# Reading a nanobody interface, mutation by mutation: a helical regulator as the target

## The starting design and how it sat

The target is a putative transcriptional regulator from Eubacteriales, and the binder is a nanobody. The binding effects were predicted by scoring modelled complexes, so structures and outcomes alike are computed, not measured. Residues are numbered sequentially along each chain, not by an antibody scheme.

Target sequence: MANGKVIITLDEYRLKRGISKYKLIKNCNLSPAQLNSYCNNKVARIDLPVLARICDYLKCEISDILKYIPADE

Starting nanobody: QVQLQESGGGLVQAGGSLRLSCAASGRLSSLDNIGWFRQAPGKEREFVATVLITIDTLVYADFVKGRFTLSRDNAKNMVYLQMNSLKPEDTAVYYCGAESDDLDPSPGDPLDYWGQGTQVTVSS

Backbone model:
Amino acid sequence: MANGKVIITLDEYRLKRGISKYKLIKNCNLSPAQLNSYCNNKVARIDLPVLARICDYLKCEISDILKYIPADE
Amino acid sequence: QVQLQESGGGLVQAGGSLRLSCAASGRLSSLDNIGWFRQAPGKEREFVATVLITIDTLVYADFVKGRFTLSRDNAKNMVYLQMNSLKPEDTAVYYCGAESDDLDPSPGDPLDYWGQGTQVTVSS
Repeated sequence: MANGKVIITLDEYRLKRGISKYKLIKNCNLSPAQLNSYCNNKVARIDLPVLARICDYLKCEISDILKYIPADE
Repeated sequence: QVQLQESGGGLVQAGGSLRLSCAASGRLSSLDNIGWFRQAPGKEREFVATVLITIDTLVYADFVKGRFTLSRDNAKNMVYLQMNSLKPEDTAVYYCGAESDDLDPSPGDPLDYWGQGTQVTVSS
């Protein structure tokens, strides 16, 4: 039985908003490596406090930066 | 460091088409993303379209509404923007922009590397 996947869509969202990786690093207290892991979907876990800081800075909802892709996609 | 060079801009009537090209000085596979922004006089630079190289995903601004198509040729290190059904409000300088996968992003800009821009003018 195949499962869908959850992806982080932060990179496309911040690009559409014209927000640099530098601003995300500085305003959300992220390391460059941490941000790149999120943008490249190279994480198996996500810290809820980090997610909250990102959403607070971007004034967005979790659904703007996390998507579920069903297995038949 | 990556250098980007745009070409293909010009003057076209409303409803017409143009194809913009961006030549990169290195392999596209070494980039996180490469794509297009535009800036009309008196306005801020705005996102048009990009390819997220690492996850092979195309992203378009909402105003594009299927009129523009982004494509790439990895062998030639080229990215193309096919612009159809052009409108006068599409008039702008179009910039190719990219981010590398380095871990030290530049302050102040949304992307690390920019071309010099190519003018697109759409007359009514």

In the starting model, the binder mostly covered helical surface. In CDR1, Asp32 formed a salt bridge with the target's Lys21. In CDR2, Leu52 packed against the target's Asp11, Thr54 and Ile55 against its Asn40, and Val59 against its Glu12 and Lys16. Framework Phe47 covered the target's Leu15 and Lys16. In CDR3, Glu99 paired with the target's Arg14 but sat near Asp11, a like charge. Leu103 and Pro105 met the target's Pro32, Pro107 met Tyr22 and Pro110 met Gly18.

Each variant was built on the incumbent, which was replaced only by a variant predicted to bind better.

## CDR2 and the middle of CDR3

With p.Leu52Pro/p.Pro105Ile installed, the binder was predicted to prove far inferior, and the incumbent stayed. Leu52 had rested on the target's Asp11, and Pro105 on its Ile25 and Pro32. The model could not place the variant reliably, so no replacement contacts can be read. Isoleucine kept position 105 hydrophobic, so lost greasiness there does not explain the result.

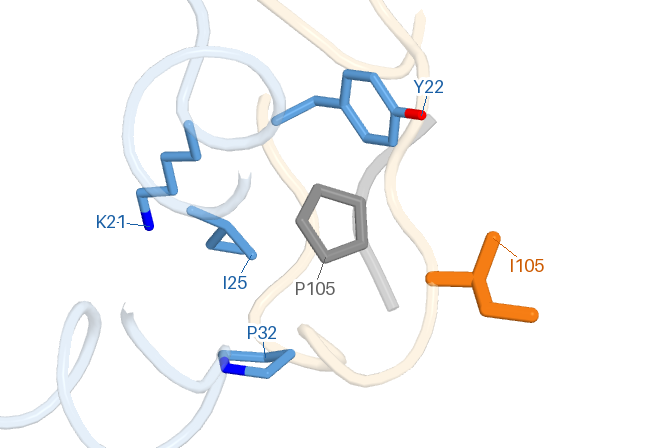
Close-up of p.Pro105Ile laid onto the earlier design's pose, with the old side chain gray, the new one orange and the target's Lys21, Tyr22, Ile25 and Pro32 blue. Throughout, dashed lines are the polar contacts of just the one model drawn; the text goes by what most predictions agree on, which may be fewer bonds.

The binder bearing p.Thr54Val/p.Pro107Ala was predicted to engage the target about as tightly as the incumbent did, so it was not carried forward. Val54 still packed against the target's Asn40, while Ala107 lost Pro107's contact with Tyr22. The pose shifted: Pro105 left the target's Ile25 and Pro32, while Asp32 packed on Lys21 and Thr50 on Leu15. These gains and losses presumably offset each other.

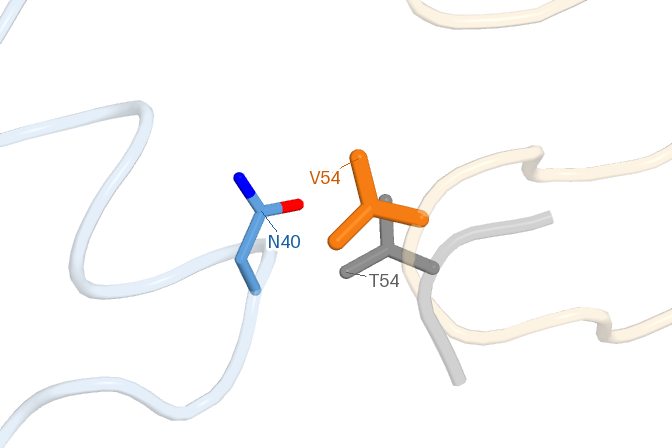
Close-up of p.Thr54Val beside the target's Asn40.

Variant p.Asn33Glu/p.Leu52Met/p.Ser106Asn, scored against the target: a large predicted loss in affinity. The incumbent stayed. Asn33, in CDR1, had only grazed the target's Asp11, Arg14 and Leu15; Leu52 had packed on Asp11, and Ser106 had brushed Tyr22. The variant's placement was too uncertain to show new contacts. Glu33 would bring negative charge near Asp11, a possible source of repulsion, but the three mutations were not separated.

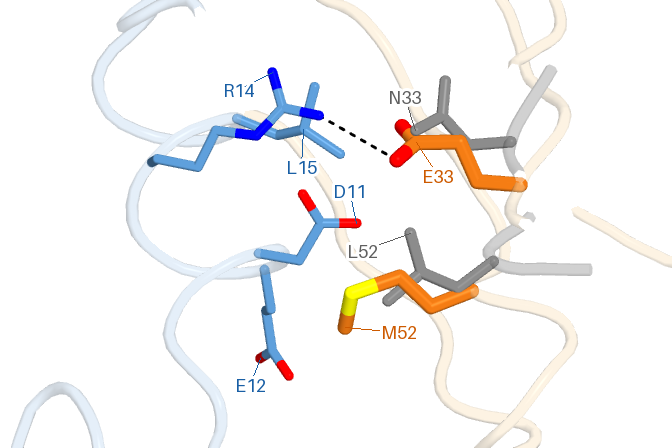
Close-up of p.Leu52Met and p.Asn33Glu with the target's Asp11, Glu12, Arg14 and Leu15.

Here's the takeaway for p.Thr50Lys/p.Glu99Leu/p.Pro107Leu: predicted binding deteriorated, and the incumbent was kept. Glu99 had paired with the target's Arg14 and packed on Lys21. Leucine carries no charge, so that pairing could not survive, which probably contributed. Thr50 had only skimmed the target's Leu15, and Pro107 had covered Tyr22. With no dependable pose, their shares remain unknown.

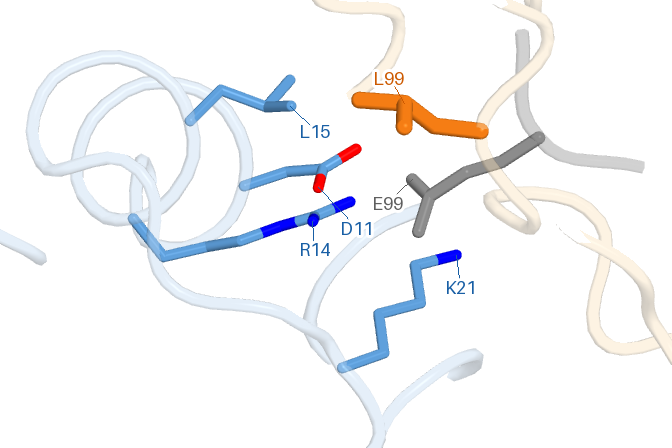
Close-up of p.Glu99Leu laid onto the earlier design's pose, with the target's Asp11, Arg14, Leu15 and Lys21.

What p.Glu99Pro/p.Pro105Thr produced, where the target was concerned, was much weaker predicted binding. The incumbent remained in place. Proline, like leucine, cannot replace Glu99's charge opposite the target's Arg14, a likely part of the problem. Thr105 also put a more polar side chain where Pro105 had met Ile25 and Pro32. The model gave no trustworthy interface from which to divide the blame.

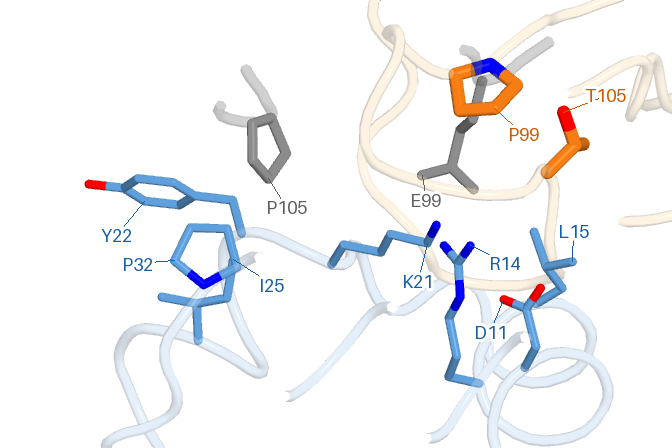
Close-up of p.Pro105Thr and p.Glu99Pro laid onto the earlier design's pose, with the target's Asp11, Arg14, Leu15, Lys21, Tyr22, Ile25 and Pro32.

## CDR1, CDR2 and CDR3 around the helices

With p.Asn33Tyr/p.Thr54His/p.Pro110His installed, the binder was predicted to prove inferior, so the incumbent stood. Asn33 had lightly touched the target's Asp11, Arg14 and Leu15, Thr54 had packed on Asn40, and Pro110 on Gly18. Both CDR1 and CDR2 received bulkier side chains, so crowding is a reasonable suspicion. The uncertain pose neither confirmed it nor singled out a mutation.

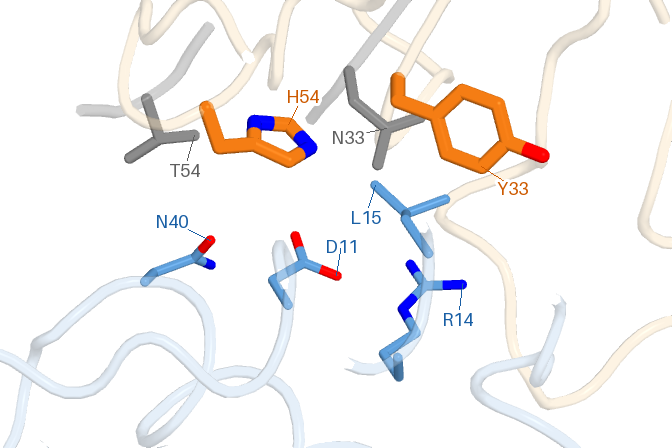
Close-up of p.Asn33Tyr and p.Thr54His with the target's Asp11, Arg14, Leu15 and Asn40.

The binder bearing p.Leu52Arg/p.Pro105Trp was predicted to engage the target more tightly than the incumbent did, and it became the new incumbent. Leu52 had only packed on the target's Asp11; Arg52 formed salt bridges with Asp11 and Glu12 and hydrogen bonds to Asn40 and the backbone of Cys39. Trp105 extended the old contact with Ile25 and Pro32 to Lys21, Leu35 and Asn36. Opposite charge at 52 and a larger aromatic surface at 105 plausibly helped, but the two mutations came together. Elsewhere, Asn33 gained a hydrogen bond to Asp11, and Glu99 a salt bridge with Lys21.

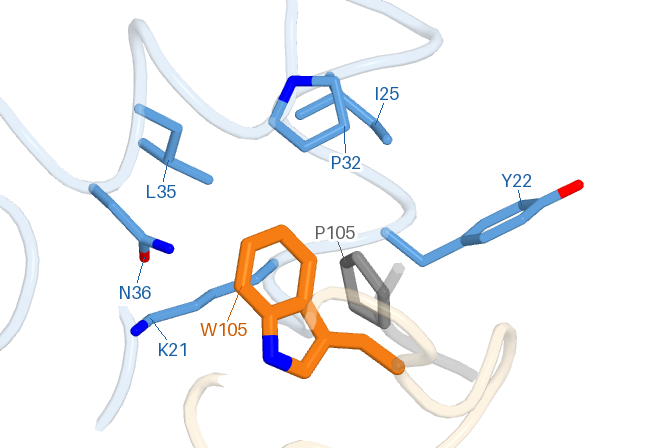
Close-up of p.Pro105Trp with the target's Lys21, Tyr22, Ile25, Pro32, Leu35 and Asn36.

Variant p.Asn33Tyr/p.Thr50Ser/p.Thr54Lys, scored against the target: a large predicted loss in affinity. The arginine-and-tryptophan incumbent was retained. Asn33 now hydrogen-bonded to the target's Asp11, Thr50 brushed Leu15 and Thr54 packed on Asn40. Tyrosine and lysine are both much larger than the residues they replaced, so crowding may again have mattered. No convincing placement emerged to test that.

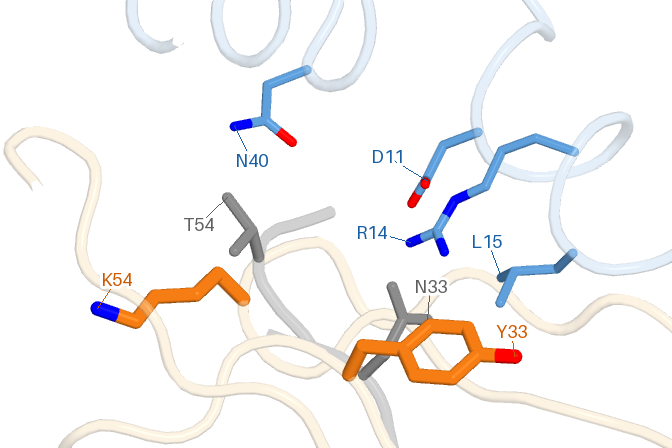
Close-up of p.Asn33Tyr and p.Thr54Lys laid onto the earlier design's pose, with the target's Asp11, Arg14, Leu15 and Asn40.

Here's the takeaway for p.Arg52Ala/p.Leu103Gly/p.Trp105Gly: predicted binding deteriorated badly, and the incumbent held its place. Alanine removed the charge that had met the target's Asp11 and Glu12. The two glycines stripped away side chains that had covered Pro32 and, from Trp105, also Lys21, Ile25, Leu35 and Asn36. Losing so much charge and hydrophobic surface probably explains the drop, though not how much each position mattered.

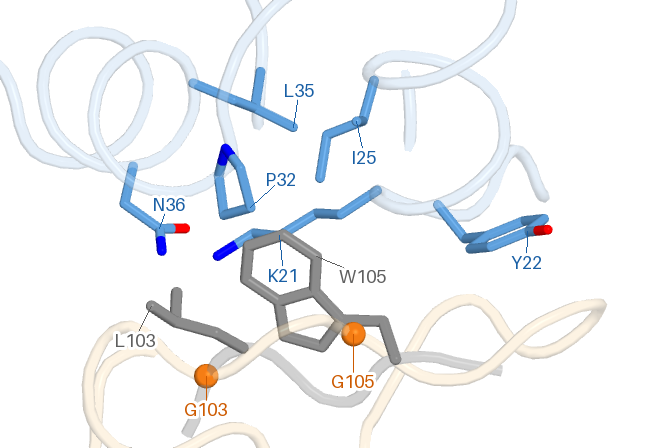
Close-up of p.Trp105Gly and p.Leu103Gly with the target's Lys21, Tyr22, Ile25, Pro32, Leu35 and Asn36.

## The far end of CDR3

What p.Asp102Glu/p.Pro110Asp produced, where the target was concerned, was weaker predicted binding, and the incumbent stayed. Asp102 had made no lasting contact; Glu102 just reached the target's Pro32. Pro110 had packed on Gly18 and made a backbone hydrogen bond to Arg14, but Asp110 held neither. The pose shifted, giving framework Asp62 a salt bridge with the target's Lys16 while costing Asn33 its bond to Asp11 and Glu99 its salt bridge with Lys21. The losses apparently outweighed the gains.

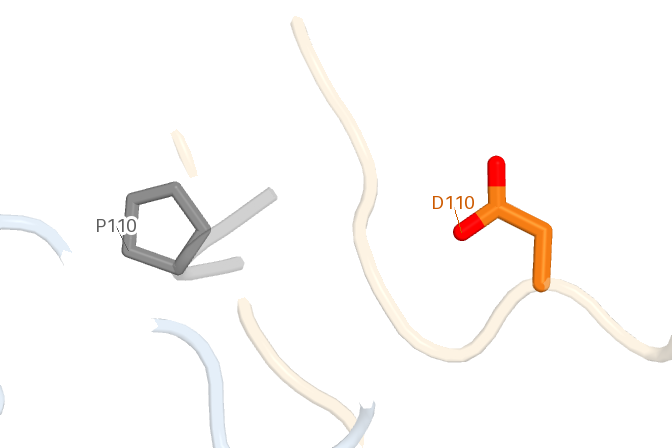
Close-up of p.Pro110Asp, the old binder laid onto the new pose, where no target residue is close enough to be drawn.

With p.Thr54Val/p.Glu99Asp/p.Pro110Asp installed, the binder was predicted to prove far inferior, leaving the incumbent unchanged. Glu99 had paired with the target's Arg14 and Lys21. Aspartate keeps the negative charge but is shorter, so reduced reach is a plausible cause. Thr54's packing on Asn40 and Pro110's contacts with Arg14 and Gly18 were also put at risk, and the unreliable pose could not settle the matter.

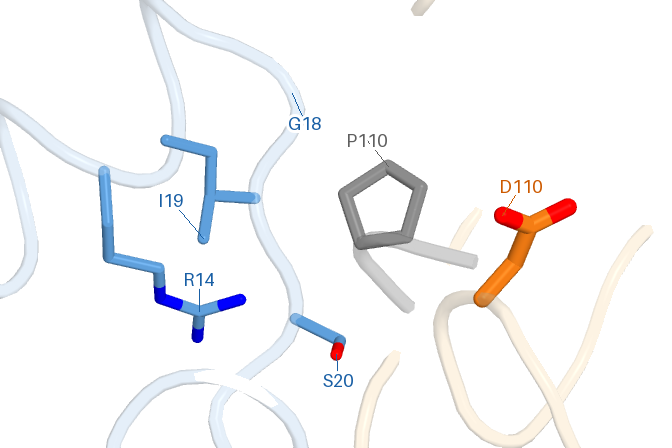
Close-up of p.Pro110Asp laid onto the earlier design's pose, with the target's Arg14, Gly18, Ile19 and Ser20.

The binder bearing p.Ile55Leu/p.Glu99Pro/p.Pro107Ser was predicted to engage the target far less tightly than the incumbent did, so it was dropped. Proline removed Glu99's charge opposite the target's Arg14 and Lys21, a likely contributor. Pro107 had packed on Tyr22 and made a backbone hydrogen bond to Ser20, while Ile55 had only touched Glu12 and Asn40. Their fate was unreadable in the model.

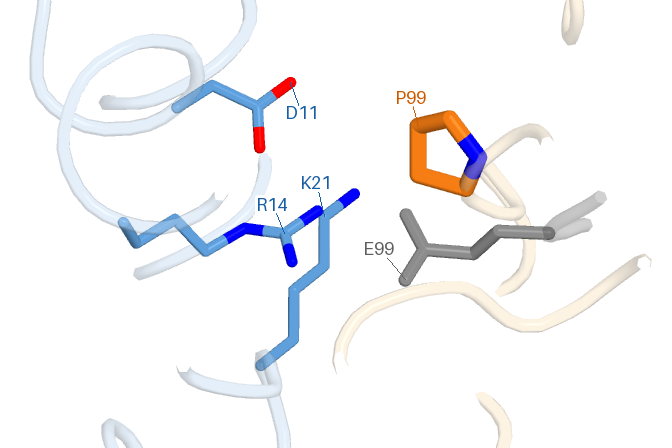
Close-up of p.Glu99Pro with the target's Asp11, Arg14 and Lys21.

Variant p.Pro110Asp/p.Leu111Asp, scored against the target: a predicted loss in affinity. The incumbent survived. Leu111 had packed on the target's Leu15, whereas Asp111 only skimmed Lys21 and Tyr22. Asp110 lightly met Tyr22 after losing Pro110's contacts with Arg14 and Gly18. Trading a hydrophobic side chain for a charged one at 111 probably hurt, although the whole pose moved and Asp62 gained a salt bridge with Lys16.

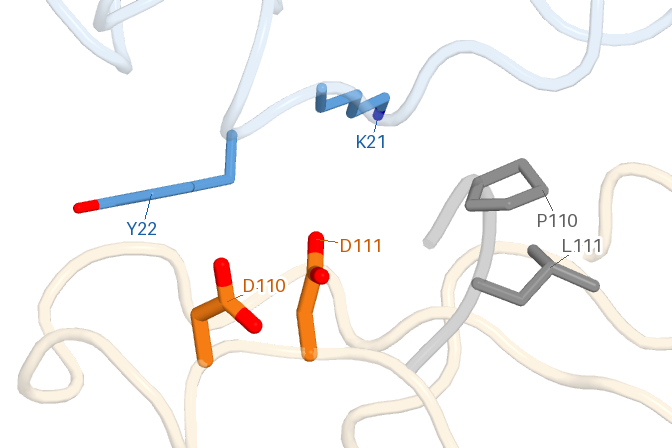
Close-up of p.Pro110Asp and p.Leu111Asp, the old binder laid onto the new pose, with the target's Lys21 and Tyr22.

Here's the takeaway for p.Thr54Val/p.Ile55Leu/p.Pro110Asp: predicted binding improved, and this variant became the incumbent. The mutated residues did little directly: Val54 and Asp110 held no steady contact, and Leu55 only grazed the target's Cys39 and Asn40. In the shifted pose, however, Asp32 gained a salt bridge with Arg14, Arg52 packed on Leu15, and Glu99 moved clear of the like-charged Asp11. Better-matched charges may explain the gain, despite lost hydrogen bonds from Asn33 to Asp11 and Arg52 to Asn40.

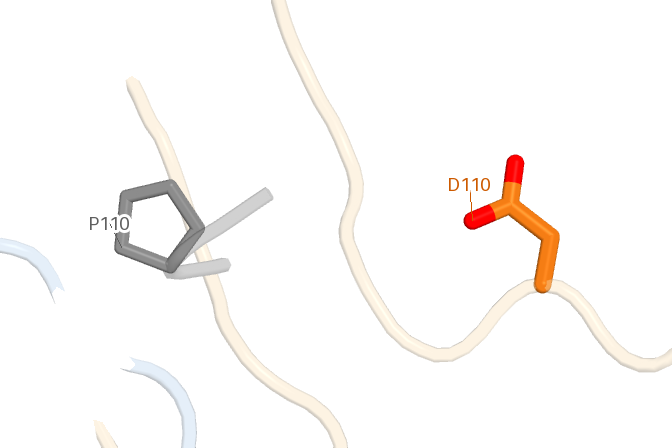
Close-up of p.Pro110Asp, the old binder laid onto the new pose, where no target residue is close enough to be drawn.

## CDR1 and CDR3 in the shifted pose

What p.Asp32Glu/p.Val59Tyr/p.Leu103His produced, where the target was concerned, was much weaker predicted binding. The incumbent was kept. Asp32 had paired with the target's Arg14 and Lys21, Val59 had packed on Glu12 and Lys16, and Leu103 on Pro32. Glutamate preserved the charge, so charge loss at 32 cannot be the reason. The more polar histidine at 103 may have suited Pro32 poorly, but the pose was too doubtful to say.

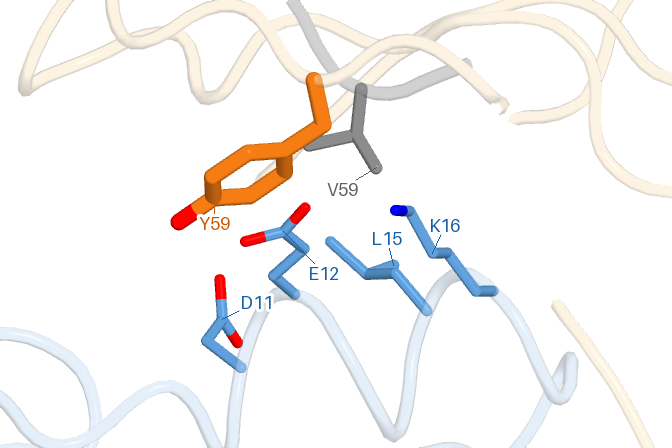
Close-up of p.Val59Tyr with the target's Asp11, Glu12, Leu15 and Lys16.

With p.Asp32Pro/p.Asp104Ala installed, the binder was predicted to prove far inferior, and the incumbent stayed. The binder's Pro32 merely brushed the target's Lys21, with no charge to offer it or Arg14. Position 104 made no steady contact before or after. The lost salt bridges are therefore the likelier cause, although the mutations were not tested apart.

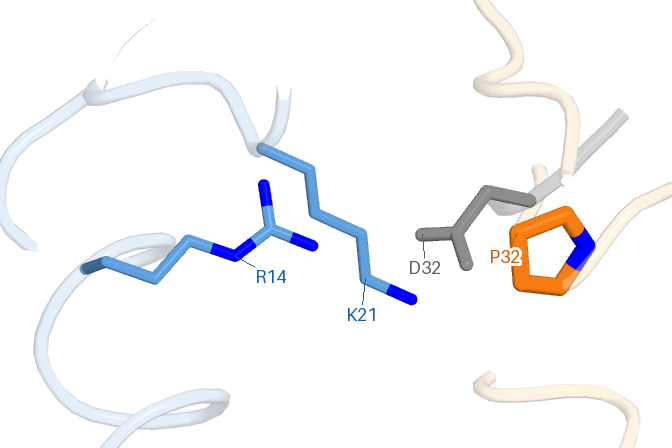
Close-up of p.Asp32Pro with the target's Arg14 and Lys21.

The binder bearing p.Asp101Ser/p.Asp104Leu/p.Asp112Tyr was predicted to engage the target more tightly than the incumbent did, so it took over. Ser101, like Asp101, made no steady contact. Leu104 lightly met the target's Pro32, and Tyr112 touched Arg14 and Leu15 as well as Ser20, which Asp112 had already grazed. Added hydrophobic and aromatic surface may have helped. Asp110 also gained a salt bridge with Lys23, and no single mutation can claim the credit.

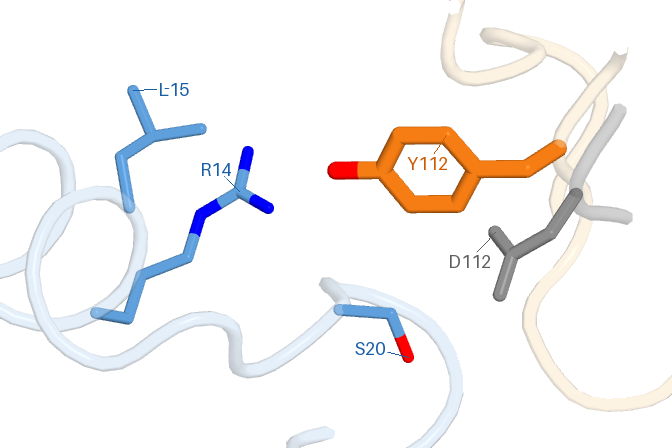
Close-up of p.Asp112Tyr with the target's Arg14, Leu15 and Ser20.

## The final design

That last variant was the overall best, predicted to bind far better than the start, with moderate confidence in its modelled interface.

Final nanobody: QVQLQESGGGLVQAGGSLRLSCAASGRLSSLDNIGWFRQAPGKEREFVATVRIVLDTLVYADFVKGRFTLSRDNAKNMVYLQMNSLKPEDTAVYYCGAESSDLLWSPGDDLYYWGQGTQVTVSS

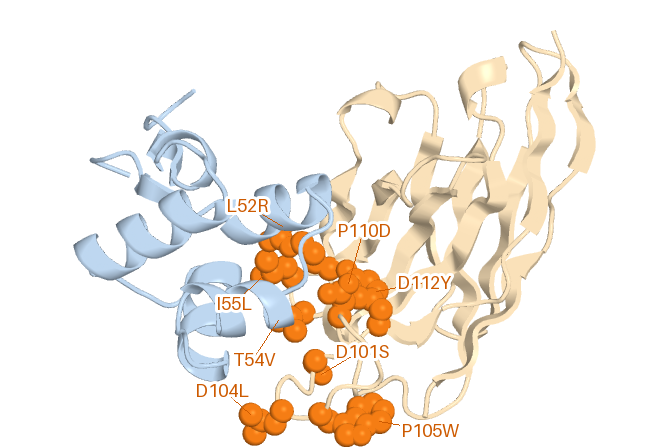
The whole final complex, with the target pale blue, the binder pale orange and the side chains that differ from the start shown as orange spheres.

## What this target wants from a binder

The predictions favor acidic side chains opposite the target's basic patch. Asp32 served Arg14 and Lys21, and Glu99 served Arg14 and Lys21's backbone. Every variant that changed either residue fared worse, even when the charge was kept, though always alongside other mutations. Position 52 favors arginine, facing the target's Asp11 and Glu12; proline, methionine and alanine all appeared in losing combinations.

Around the target's Ile25 and Pro32, the predictions favor hydrophobic surface. Leu103 is worth keeping, since glycine and histidine there both accompanied large losses. Tryptophan was the only replacement at 105 to appear in an improvement, but it was not among the final model's main contacts, so its lasting role is unclear. Phe47 and Val59 cover the helix around Leu15 and Lys16, and Leu111 is better left hydrophobic.

Bulky or charged replacements at 33, and histidine or lysine at 54, are best avoided. Asp110 depended on its context: it appeared in losing variants before it accompanied a gain, and met Lys23 only in the final design. The broad lesson is to match charge along the helices, keep the Pro32 contact greasy, and treat mutations tested together as a package until they are separated.